Target, immunity protein 51 of a polymorphic toxin system from Actinomycetes: MSYTLAFWSGGVDLDPADTYRRFGDTGAVDGVEPVDRQLVVQSFAERLPGWTWGGQFLTPPGVDPENGSPVFDVHLGEQLVEFVGYGMTGSAANAVIDAMRALGFRLYDPQTGERFE

Starting antibody Fv: VH: QVQLVESGGGVVQPGRSLRLSCAASGFKSNAVPMHWVRQAPGKGLEWVAVIIPNGNQKYSVDSVKGRFTISRDNSKNTLFLQMNSLRAEDTAVYYCAKVAVDPLVFNALDVWGQGTTVTVSS VL: QSVLTQPPSVSAAPGQKVTISCSGSSSSPRYDLLSWYQQLPGTAPKLLIYDYNSRPSGIPDRFSGSKSGTSTTLGITGLQTGDEADYYCGTRLRKYRNWVFGGGTKLTVL

Here is the predicted structure of the unmutated complex.
Amino acid sequence: MSYTLAFWSGGVDLDPADTYRRFGDTGAVDGVEPVDRQLVVQSFAERLPGWTWGGQFLTPPGVDPENGSPVFDVHLGEQLVEFVGYGMTGSAANAVIDAMRALGFRLYDPQTGERFE
Amino acid sequence: QVQLVESGGGVVQPGRSLRLSCAASGFKSNAVPMHWVRQAPGKGLEWVAVIIPNGNQKYSVDSVKGRFTISRDNSKNTLFLQMNSLRAEDTAVYYCAKVAVDPLVFNALDVWGQGTTVTVSS
Amino acid sequence: QSVLTQPPSVSAAPGQKVTISCSGSSSSPRYDLLSWYQQLPGTAPKLLIYDYNSRPSGIPDRFSGSKSGTSTTLGITGLQTGDEADYYCGTRLRKYRNWVFGGGTKLTVL
């Protein structure tokens, strides 16, 4: 089972569900800010010490990759950063949410359609 | 340094099984996604299967589902492809490949083995 | 479901420039990252370009990538006989967790 956390910045006048769908259709949405992918990776290293990258996969500390979850499959897009969490705990999800909020991103939850501040 | 070496290929009759191995060195094979990619004689590359770092998730191309199983033995740092019910169309060179550790290289397959040849013929 | 389409072959003389296209790579909402691979005769593929236009260490700058609208292109300038190879584009299908490759392009240096 997986749970998806989506993040973008800007697009404040856009409908969130439509914006998320348009990323899926076209990949780019006017009014949404570009993602500085190097800054995201650097900030995660600073804010979440002990978390490790294996390609696009991001693993919290204390998790043995051989035994699985939790792990995040991360899409570092041009305007969208998306985390698909497998076996995601509340503490791991909150750590990701807090780190992304510190970079000025707002959470969109595609499972519920909620856009967060 | 970083190296992948495939083995286990051979000539087999249709319906038989083979197990391919891919020995990894210079990195931990469970830290990144690992792939099998094949190439039939005179043809292009075809992705076959991936095992991702958590070990619980494996994906394969539809044409091999139910017949091929990707796995790894972390104590031997070795990736496997169990190939059952082999068919003539499975004849190919089989490569293993790894995803780059750096997330900014964006799922690129940065290291490939030299391949092992599987020939399925009567 | 998305198919990456490449021309089956291209050719040019030494010293010239050639481009190789990869169609369907930039328009799908489920794959926006693309790599190019070089396969010299009788050898394994080698990563040539990642993230559309970035070169790994050791790849000369006469190899370049570009993205324009729905098209992705590999460019090779100052062609050498040693560039004669098959070239593949490849990407991950984000929705399906699958990798796909284009059909490959055979480059002949005349």
């Amino acid at each position: 089972m997986s749970y998806t956390l989506a993040f973008w910045s800007g697009g404040v006048d856009l409908d969130p569900a439509d914006t998320y769908r348009r990323f899926g259709d076209t990949g780019a949405v006017d009014g949404v800010e570009p993602v500085d992918r190097q800054l995201v990776v650097q900030s995660f290293a600073e804010r979440l010490p002990g978390w490790t990258w294996g390609g696009q996969f991001l693993t919290p500390p204390g998790v043995d990759p051989e035994n699985g979850s939790p792990v995040f499959d991360v899409h570092l897009g041009e305007q969208l950063v998306e985390f698909v969490g497998y076996g995601m705990t509340g503490s791991a999800a909150n750590a990701v949410i807090d780190a992304m909020r510190a970079l000025g991103f707002r959470l969109y939850d595609p499972q519920t359609g909620e856009r967060f501040e | 340094q970083v190296q992948l070496v495939e083995s286990g290929g051979g000539v087999v009759q249709p319906g038989r099984s083979l197990r391919l191995s891919c020995a990894a060195s210079g990195f931990k094979s469970n830290a990144v996604p690992m792939h099998w990619v094949r190439q039939a004689p005179g043809k292009g590359l075809e992705w076959v299967a991936v095992i991702i770092p958590n070990g619980n998730q494996k994906y394969s191309v539809d044409s091999v589902k139910g017949r091929f199983t990707i796995s790894r033995d972390n104590s031997k740092n070795t990736l496997f492809l169990q190939m059952n019910s082999l068919r003539a169309e499975d004849t190919a060179v089989y490569y293993c490949a790894k995803v780059a550790v750096d997330p900014l290289v964006f799922n690129a397959l940065d290291v490939w083995g030299q391949g092992t040849t599987v020939t399925v013929s009567s | 479901q998305s198919v990456l389409t490449q021309p089956p072959s291209v050719s040019a003389a030494p010293g010239q420039k050639v481009t190789i296209s990869c169609s369907g790579s930039s328009s799908s909402p489920r794959y926006d990252l693309l790599s190019w691979y070089q396969q010299l005769p009788g050898t394994a593929p080698k990563l040539l370009i990642y993230d559309y236009n970035s070169r790994p260490s050791g790849i000369p700058d006469r190899f370049s990538g570009s993205k324009s609208g729905t098209s992705t292109t590999l460019g090779i300038t100052g062609l050498q006989t040693g560039d004669e190879a098959d070239y593949y584009c490849g990407t991950r299908l984000r929705k399906y967790r699958n990798w796909v490759f284009g059909g490959g392009t055979k480059l002949t240096v005349l």

The site is a β-sheet face with flanking helices and loops. The heavy chain covers target V41, W53, F57 and Y86, while the light chain forms salt bridges with target R37, D73, E78 and E82. Numbering runs sequentially along each chain, and binder residues carry a heavy-chain or light-chain label. All structures and outcomes here are computed, not measured. Each step mutates the running best and is compared with it.

## Step 1: heavy-chain L104I

Heavy-chain L104, in CDR-H3, rests against target helix residues R37, Q38 and V41. With isoleucine, predicted binding is weaker, and the mutation is dropped. The new side chain keeps target R37 and Q38 but loses V41, suggesting that branching close to the backbone fits this helix less well.

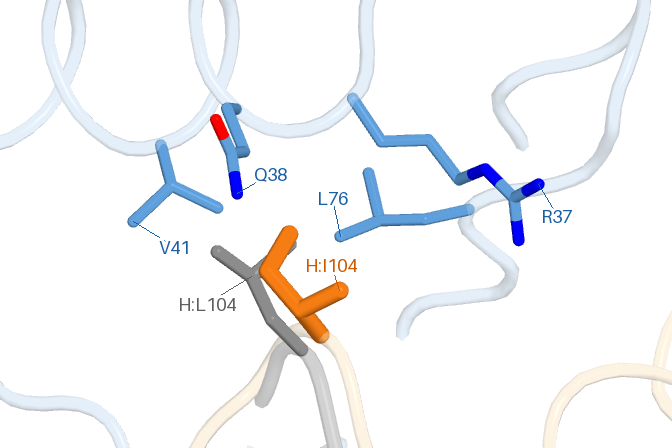
Heavy-chain L104I, with the old side chain gray, the new one orange, and target R37, Q38, V41 and L76 blue. Throughout, dashed lines are the polar contacts of just the one model drawn; the text counts only contacts that most of the models share.

## Step 2: heavy-chain Q57L, light-chain P29G

Heavy-chain Q57 lies against target Y86, and light-chain P29 against target G24 and D25. The pair of mutations comes out ahead in the prediction and is carried forward. The leucine stays on target Y86, which gains a hydrogen bond from heavy-chain Y59, while the glycine only brushes the target. Leucine may suit the aromatic surface and glycine may relax CDR-L1, but their effects are not separated.

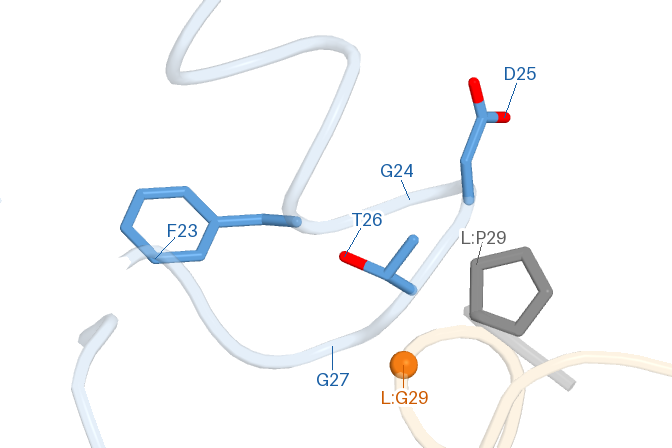
Light-chain P29G beside target F23 through G27.

## Step 3: heavy-chain P33A

Heavy-chain P33, in CDR-H1, contacts target F57. Alanine weakens predicted binding, so proline stays. The alanine still reaches that ring, but hydrogen bonds from heavy-chain N54 to target G68 and from heavy-chain Y59 to target Y86 disappear. Proline's rigidity may help position the neighbouring loop.

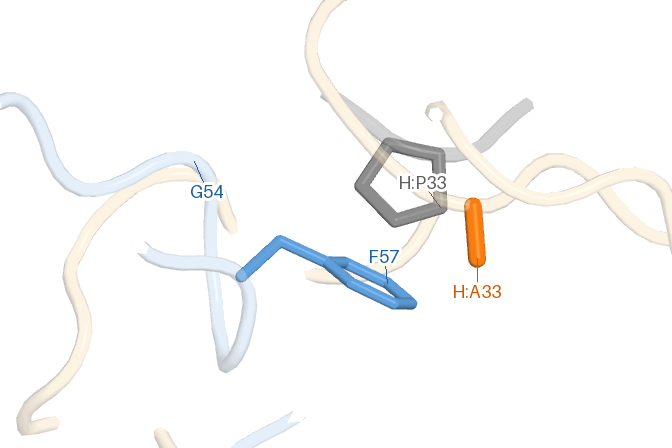
Heavy-chain P33A with target G54 and F57.

## Step 4: heavy-chain S29F

Heavy-chain S29, in CDR-H1, makes no lasting contact with the target. Predicted binding is stronger with phenylalanine, and this design becomes the running best. The ring has no stable target partner either, but the pose changes: heavy-chain P33 gains target G54 and G55, and heavy-chain I52 gains target V71, while some nearby contacts lapse. The benefit is probably indirect, perhaps through loop shape.

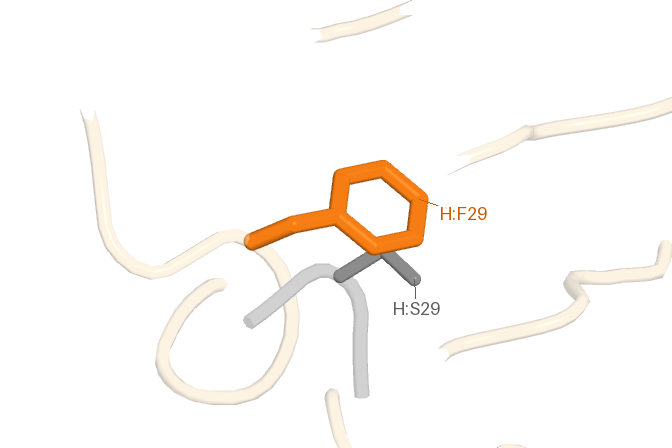
Heavy-chain S29F, with no target residue near enough to draw.

## Step 5: heavy-chain A31P

Heavy-chain A31 grazes target W53 and G54. The proline variant falls far behind in the prediction and is discarded. It grazes the same residues, but heavy-chain P33 loses target G55 and light-chain L33 loses target R37, although light-chain R97 gains a salt bridge to target D73. These changes hardly explain so large a drop; proline may strain the CDR-H1 backbone.

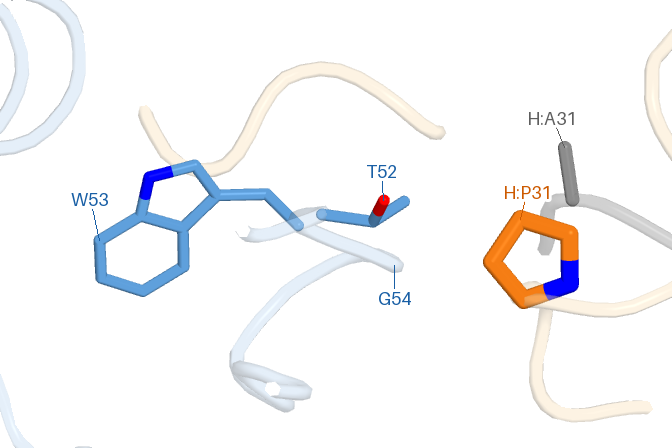
Heavy-chain A31P near target T52, W53 and G54.

## Step 6: heavy-chain F106W

Heavy-chain F106, in CDR-H3, sits on target G55, Q56 and L76. Predicted binding is essentially unchanged with tryptophan, and phenylalanine is retained. The larger ring also reaches target V41, W53 and V74. There appears to be room for it, but the wider contact brings no clear predicted gain.

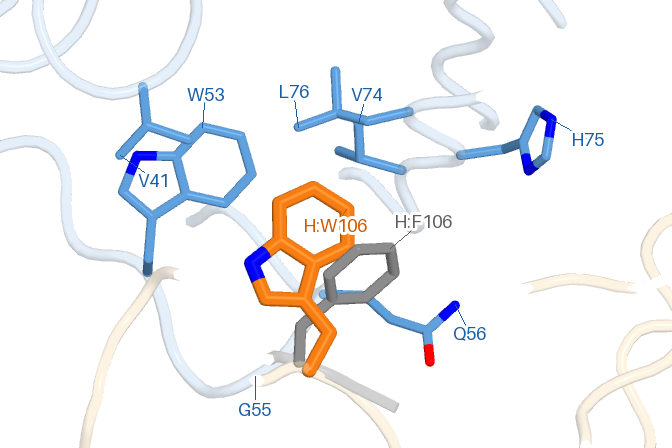
Heavy-chain F106W among target V41, W53, G55, Q56, V74 and L76.

## Step 7: heavy-chain N30S and V101E

Neither heavy-chain N30 in CDR-H1 nor heavy-chain V101 in CDR-H3 engages the target consistently. The variant comes out level in the prediction and is not adopted. The replacements also lack stable target contacts, which may be why even an added charge is tolerated.

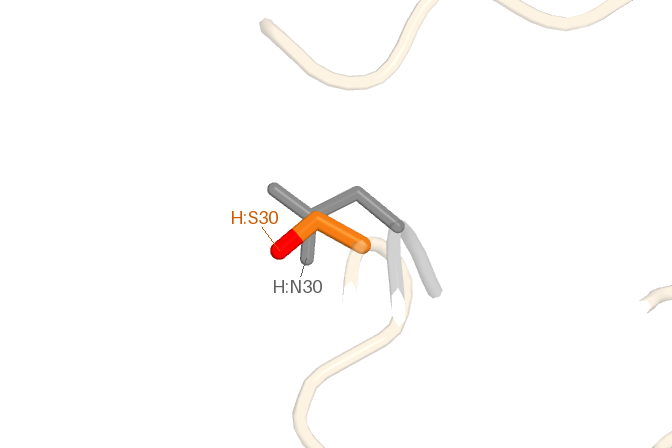
Heavy-chain N30S, with no target residue within drawing range.

## Step 8: heavy-chain F106G, light-chain R97Y

Heavy-chain F106 covers target G55, Q56 and L76, and light-chain R97, in CDR-L3, touches target V84. Predicted binding is weaker, leaving the running best in place. In an altered pose, the glycine makes only glancing contact, while the tyrosine meets target F57 and Y86 and hydrogen-bonds to D73. The missing CDR-H3 ring, the missing charge or both could be responsible.

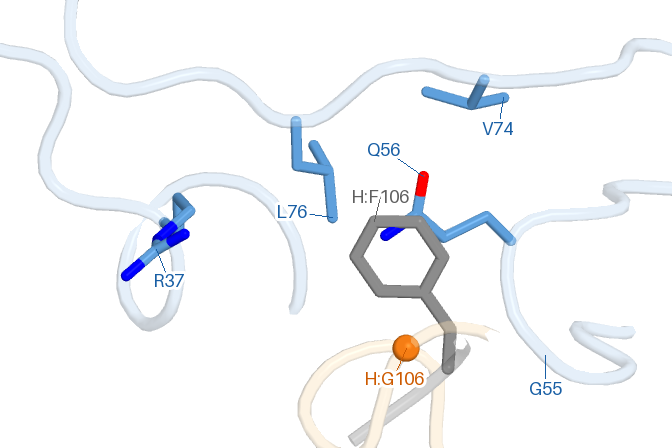
Heavy-chain F106G with target R37, G55, Q56, V74 and L76.

## Step 9: CDR-H3 and CDR-L1

Heavy-chain L104R and F106L accompany light-chain Y31H and D32H. The original leucine contacts target R37, Q38 and V41, and the phenylalanine target G55, Q56 and L76. The tyrosine skims target H75, to which the aspartate hydrogen-bonds. Predicted binding is far weaker, and the set is dropped. No reliable pose emerges, so contacts cannot identify the cause, though an arginine near target R37 could be repelled.

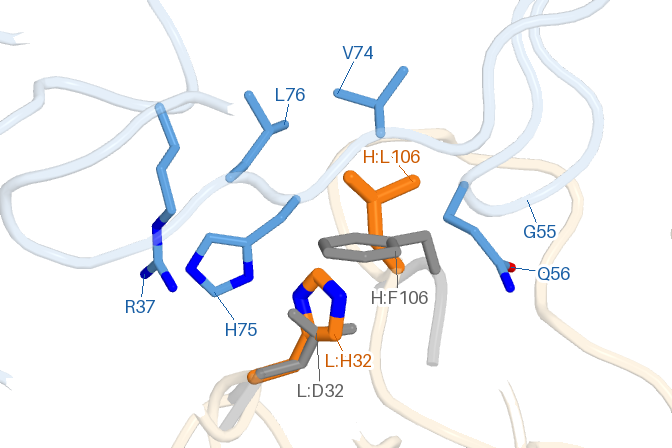
Heavy-chain F106L and light-chain D32H with target R37, G55, Q56, H75 and L76.

## Step 10: mutations across four loops

Heavy-chain P33A and F106G join light-chain S28N and S54E. The proline contacts target G54, G55 and F57, and the phenylalanine target G55, Q56 and L76. Light-chain S28 touches target E78 and hydrogen-bonds to the backbone of target G27 and A28; light-chain S54 has no regular partner. The combination comes out behind in the prediction and is not kept. Alanine retains only target F57, glycine and asparagine make faint contact, and glutamate remains unengaged. New contacts elsewhere apparently fail to offset these losses.

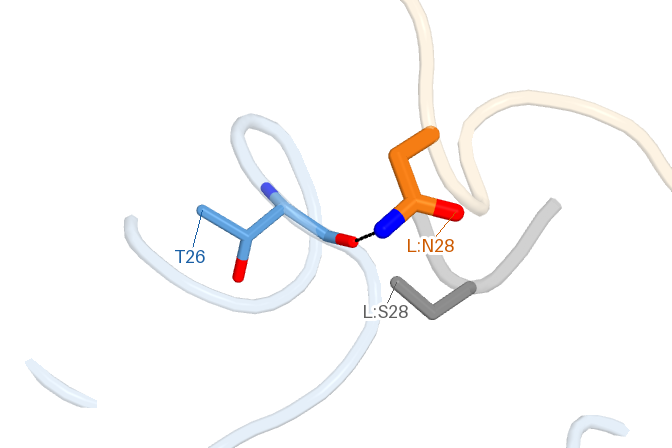
Light-chain S28N near target T26, with the old binder overlaid on the new pose.

## Step 11: light-chain G29Y

Light-chain G29 shares a backbone hydrogen bond with target F23. Tyrosine makes predicted binding much weaker, so glycine stays. That bond vanishes, the binder shifts, and heavy-chain L57 and Y59 lose target F57. The loop may struggle to accommodate tyrosine among its present neighbours, with effects reaching across the interface.

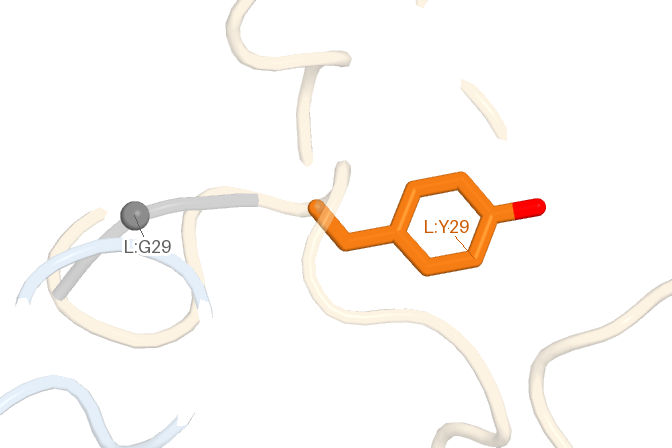
Light-chain G29Y, with the old binder overlaid on the new pose and no target residue close enough to show.

## Step 12: CDR-H3 and a stretch of CDR-L1

Heavy-chain V99Q comes with light-chain G29H, R30Y and Y31Q. The glycine and arginine form backbone hydrogen bonds with target F23, while the valine grazes target G55 and the tyrosine target H75. Predicted binding is about the same, and the running best stands. The bonds to target F23 are lost, but heavy-chain Q99 hydrogen-bonds to target Q56 and light-chain R97 to target Y86. Gains may balance losses, so light-chain G29 seems replaceable when other residues change too.

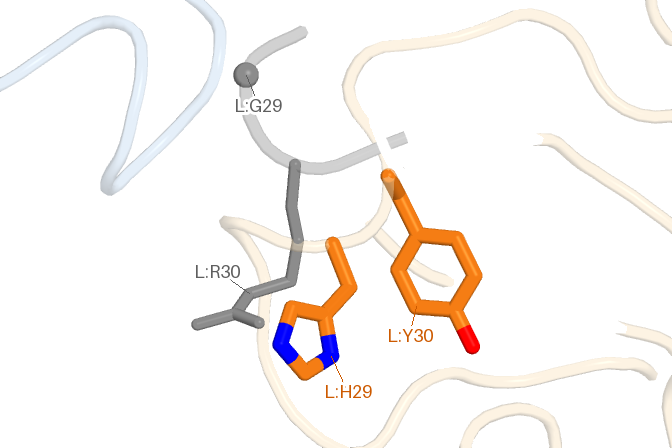
Light-chain R30Y and G29H, with the old binder overlaid on the new pose and no target residue in drawing range.

## Step 13: light-chain R97Q

Light-chain R97 leans on target V84. The glutamine variant comes out far behind in the prediction and is rejected. Glutamine hydrogen-bonds to target D73, but the pose moves, taking heavy-chain P33 off target G54 and G55 and heavy-chain I52 off target V71. Arginine's reach and positive charge near the acidic target D73 may help orient the binder.

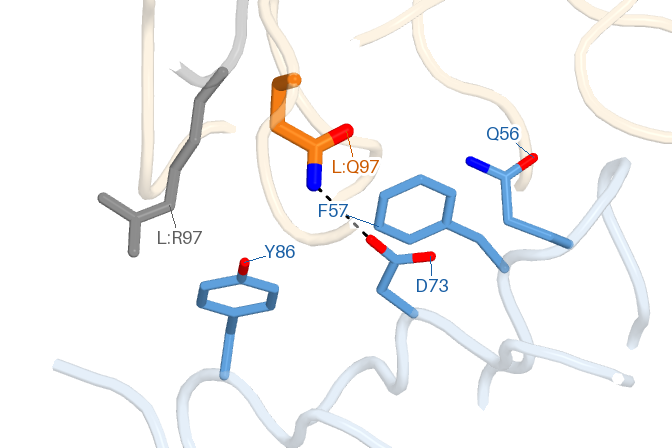
Light-chain R97Q with target Q56, F57, D73 and Y86, the old binder overlaid on the new pose.

## Step 14: mutations in both chains

Heavy-chain P33N and L57W are combined with light-chain S27R and R97T. The proline covers target G54, G55 and F57, and the leucine target F57, V71 and Y86. The serine skims target E78, and the arginine meets target V84. Predicted binding weakens sharply, and none is retained. The pose is too uncertain to assign contacts, although the result agrees with the earlier costs of replacing heavy-chain P33 or light-chain R97 alone.

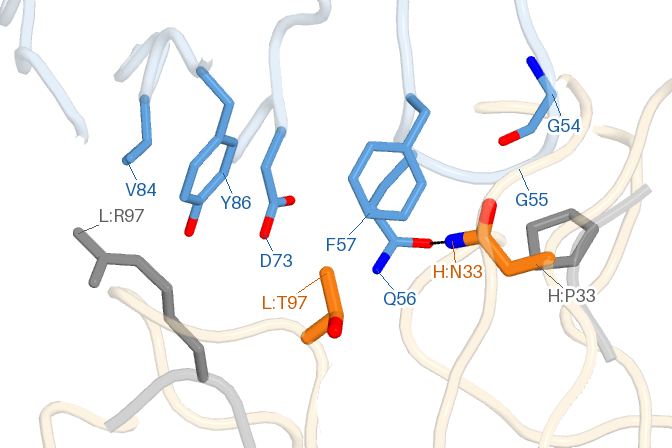
Heavy-chain P33N and light-chain R97T with target G54, G55, F57, D73, V84 and Y86.

## Step 15: the heavy-chain loops

The mutations are heavy-chain A31N, I52A, V101E and L104H. Beforehand, the alanine grazes target W53 and G54, the isoleucine contacts target F57 and V71, the valine is unengaged, and the leucine meets target R37, Q38 and V41. The design comes out ahead in the prediction, and all four enter the running best.

Heavy-chain H104 stays against target Q38 and V41, with a backbone hydrogen bond now to Q38 instead of R37. Heavy-chain A52 keeps target F57, which heavy-chain V50 and P53 now also reach, and heavy-chain N56 hydrogen-bonds to the target S69 backbone. Heavy-chain N31 and E101 remain peripheral. The smaller alanine may let CDR-H2 settle around target F57, but no mutation can be credited alone.

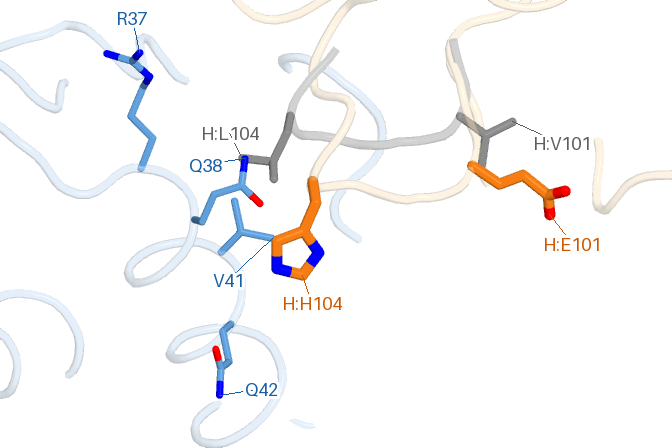
Heavy-chain L104H and V101E with target R37, Q38, V41 and Q42.

## Step 16: CDR-H2 and CDR-L3

Heavy-chain A52Y and L57Y accompany light-chain R97Y and W99N. The alanine and leucine share target F57, and the leucine also covers target V71 and Y86. The arginine touches target V84 and forms a salt bridge with target D73, while the tryptophan brushes target Q56. This variant lands far behind in the prediction and is set aside. No dependable pose is available; crowding around target F57 and loss of the arginine are plausible causes.

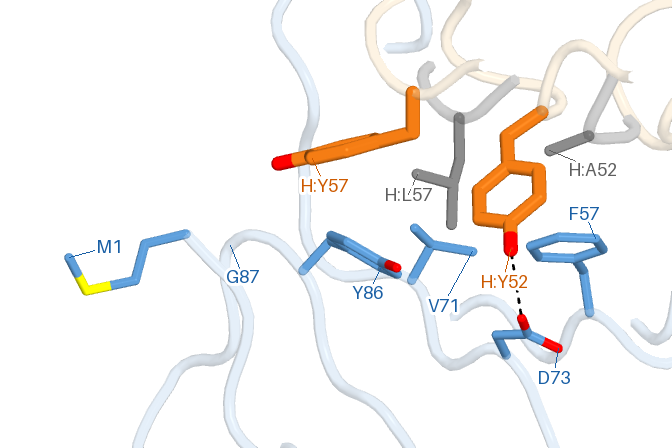
Heavy-chain L57Y and A52Y with target F57, V71, D73 and Y86.

## Step 17: heavy-chain N31L

Heavy-chain N31 lightly touches target T52 and G54. Leucine leaves predicted binding roughly unchanged, so asparagine remains. The leucine merely skims target W53 and G54, suggesting that side-chain polarity matters little at this edge.

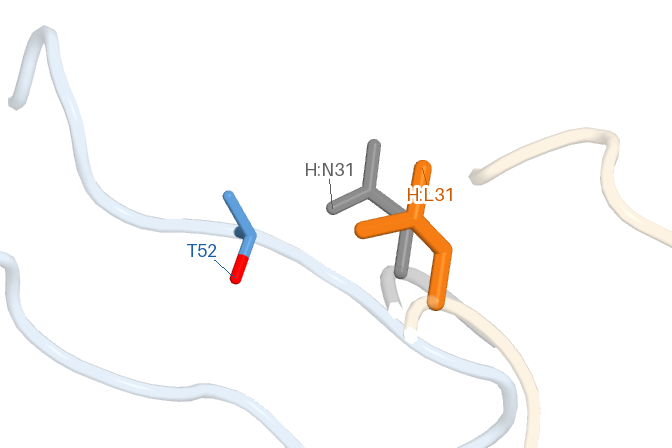
Heavy-chain N31L beside target T52.

## What the predictions favor

The overall best design comes from step 15: VH: QVQLVESGGGVVQPGRSLRLSCAASGFKFNNVPMHWVRQAPGKGLEWVAVIAPNGNLKYSVDSVKGRFTISRDNSKNTLFLQMNSLRAEDTAVYYCAKVAEDPHVFNALDVWGQGTTVTVSS VL: QSVLTQPPSVSAAPGQKVTISCSGSSSSGRYDLLSWYQQLPGTAPKLLIYDYNSRPSGIPDRFSGSKSGTSTTLGITGLQTGDEADYYCGTRLRKYRNWVFGGGTKLTVL

It carries heavy-chain S29F, A31N, I52A, Q57L, V101E and L104H with light-chain P29G. Its predicted binding is far stronger than the starting design's, and its interface is modelled with confidence.

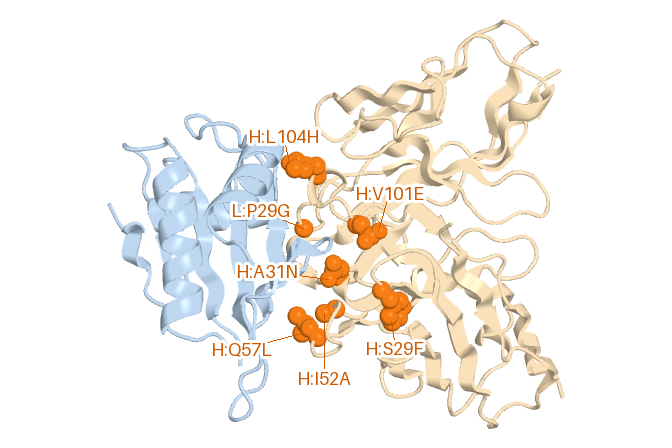
The final complex, with the target pale blue, the binder pale orange and side chains that differ from the start as orange spheres.

The predictions favor a compact, largely nonpolar surface around target F57, supplied by heavy-chain P33, V50, A52, P53, L57 and Y59. They favor an aromatic ring at heavy-chain 106, over target G55, Q56 and L76, and a residue at heavy-chain 104 that reaches target V41, as leucine and histidine do. Heavy-chain F29 appears to help indirectly.

The light chain provides complementary charge. Light-chain R92 and R97 pair with target D73, light-chain R94 with target E82, light-chain K67 with target E78, and light-chain D51 with target R37. Of these, only light-chain R97 is tested, and every design replacing it is predicted to bind more weakly.

The single mutations that the predictions most disfavor are heavy-chain A31P and light-chain G29Y and R97Q, followed by heavy-chain P33A and L104I. Removing the ring at heavy-chain 106 or adding bulky aromatics at heavy-chain 52 and 57 also looks unfavorable, though that evidence comes only from combined mutations.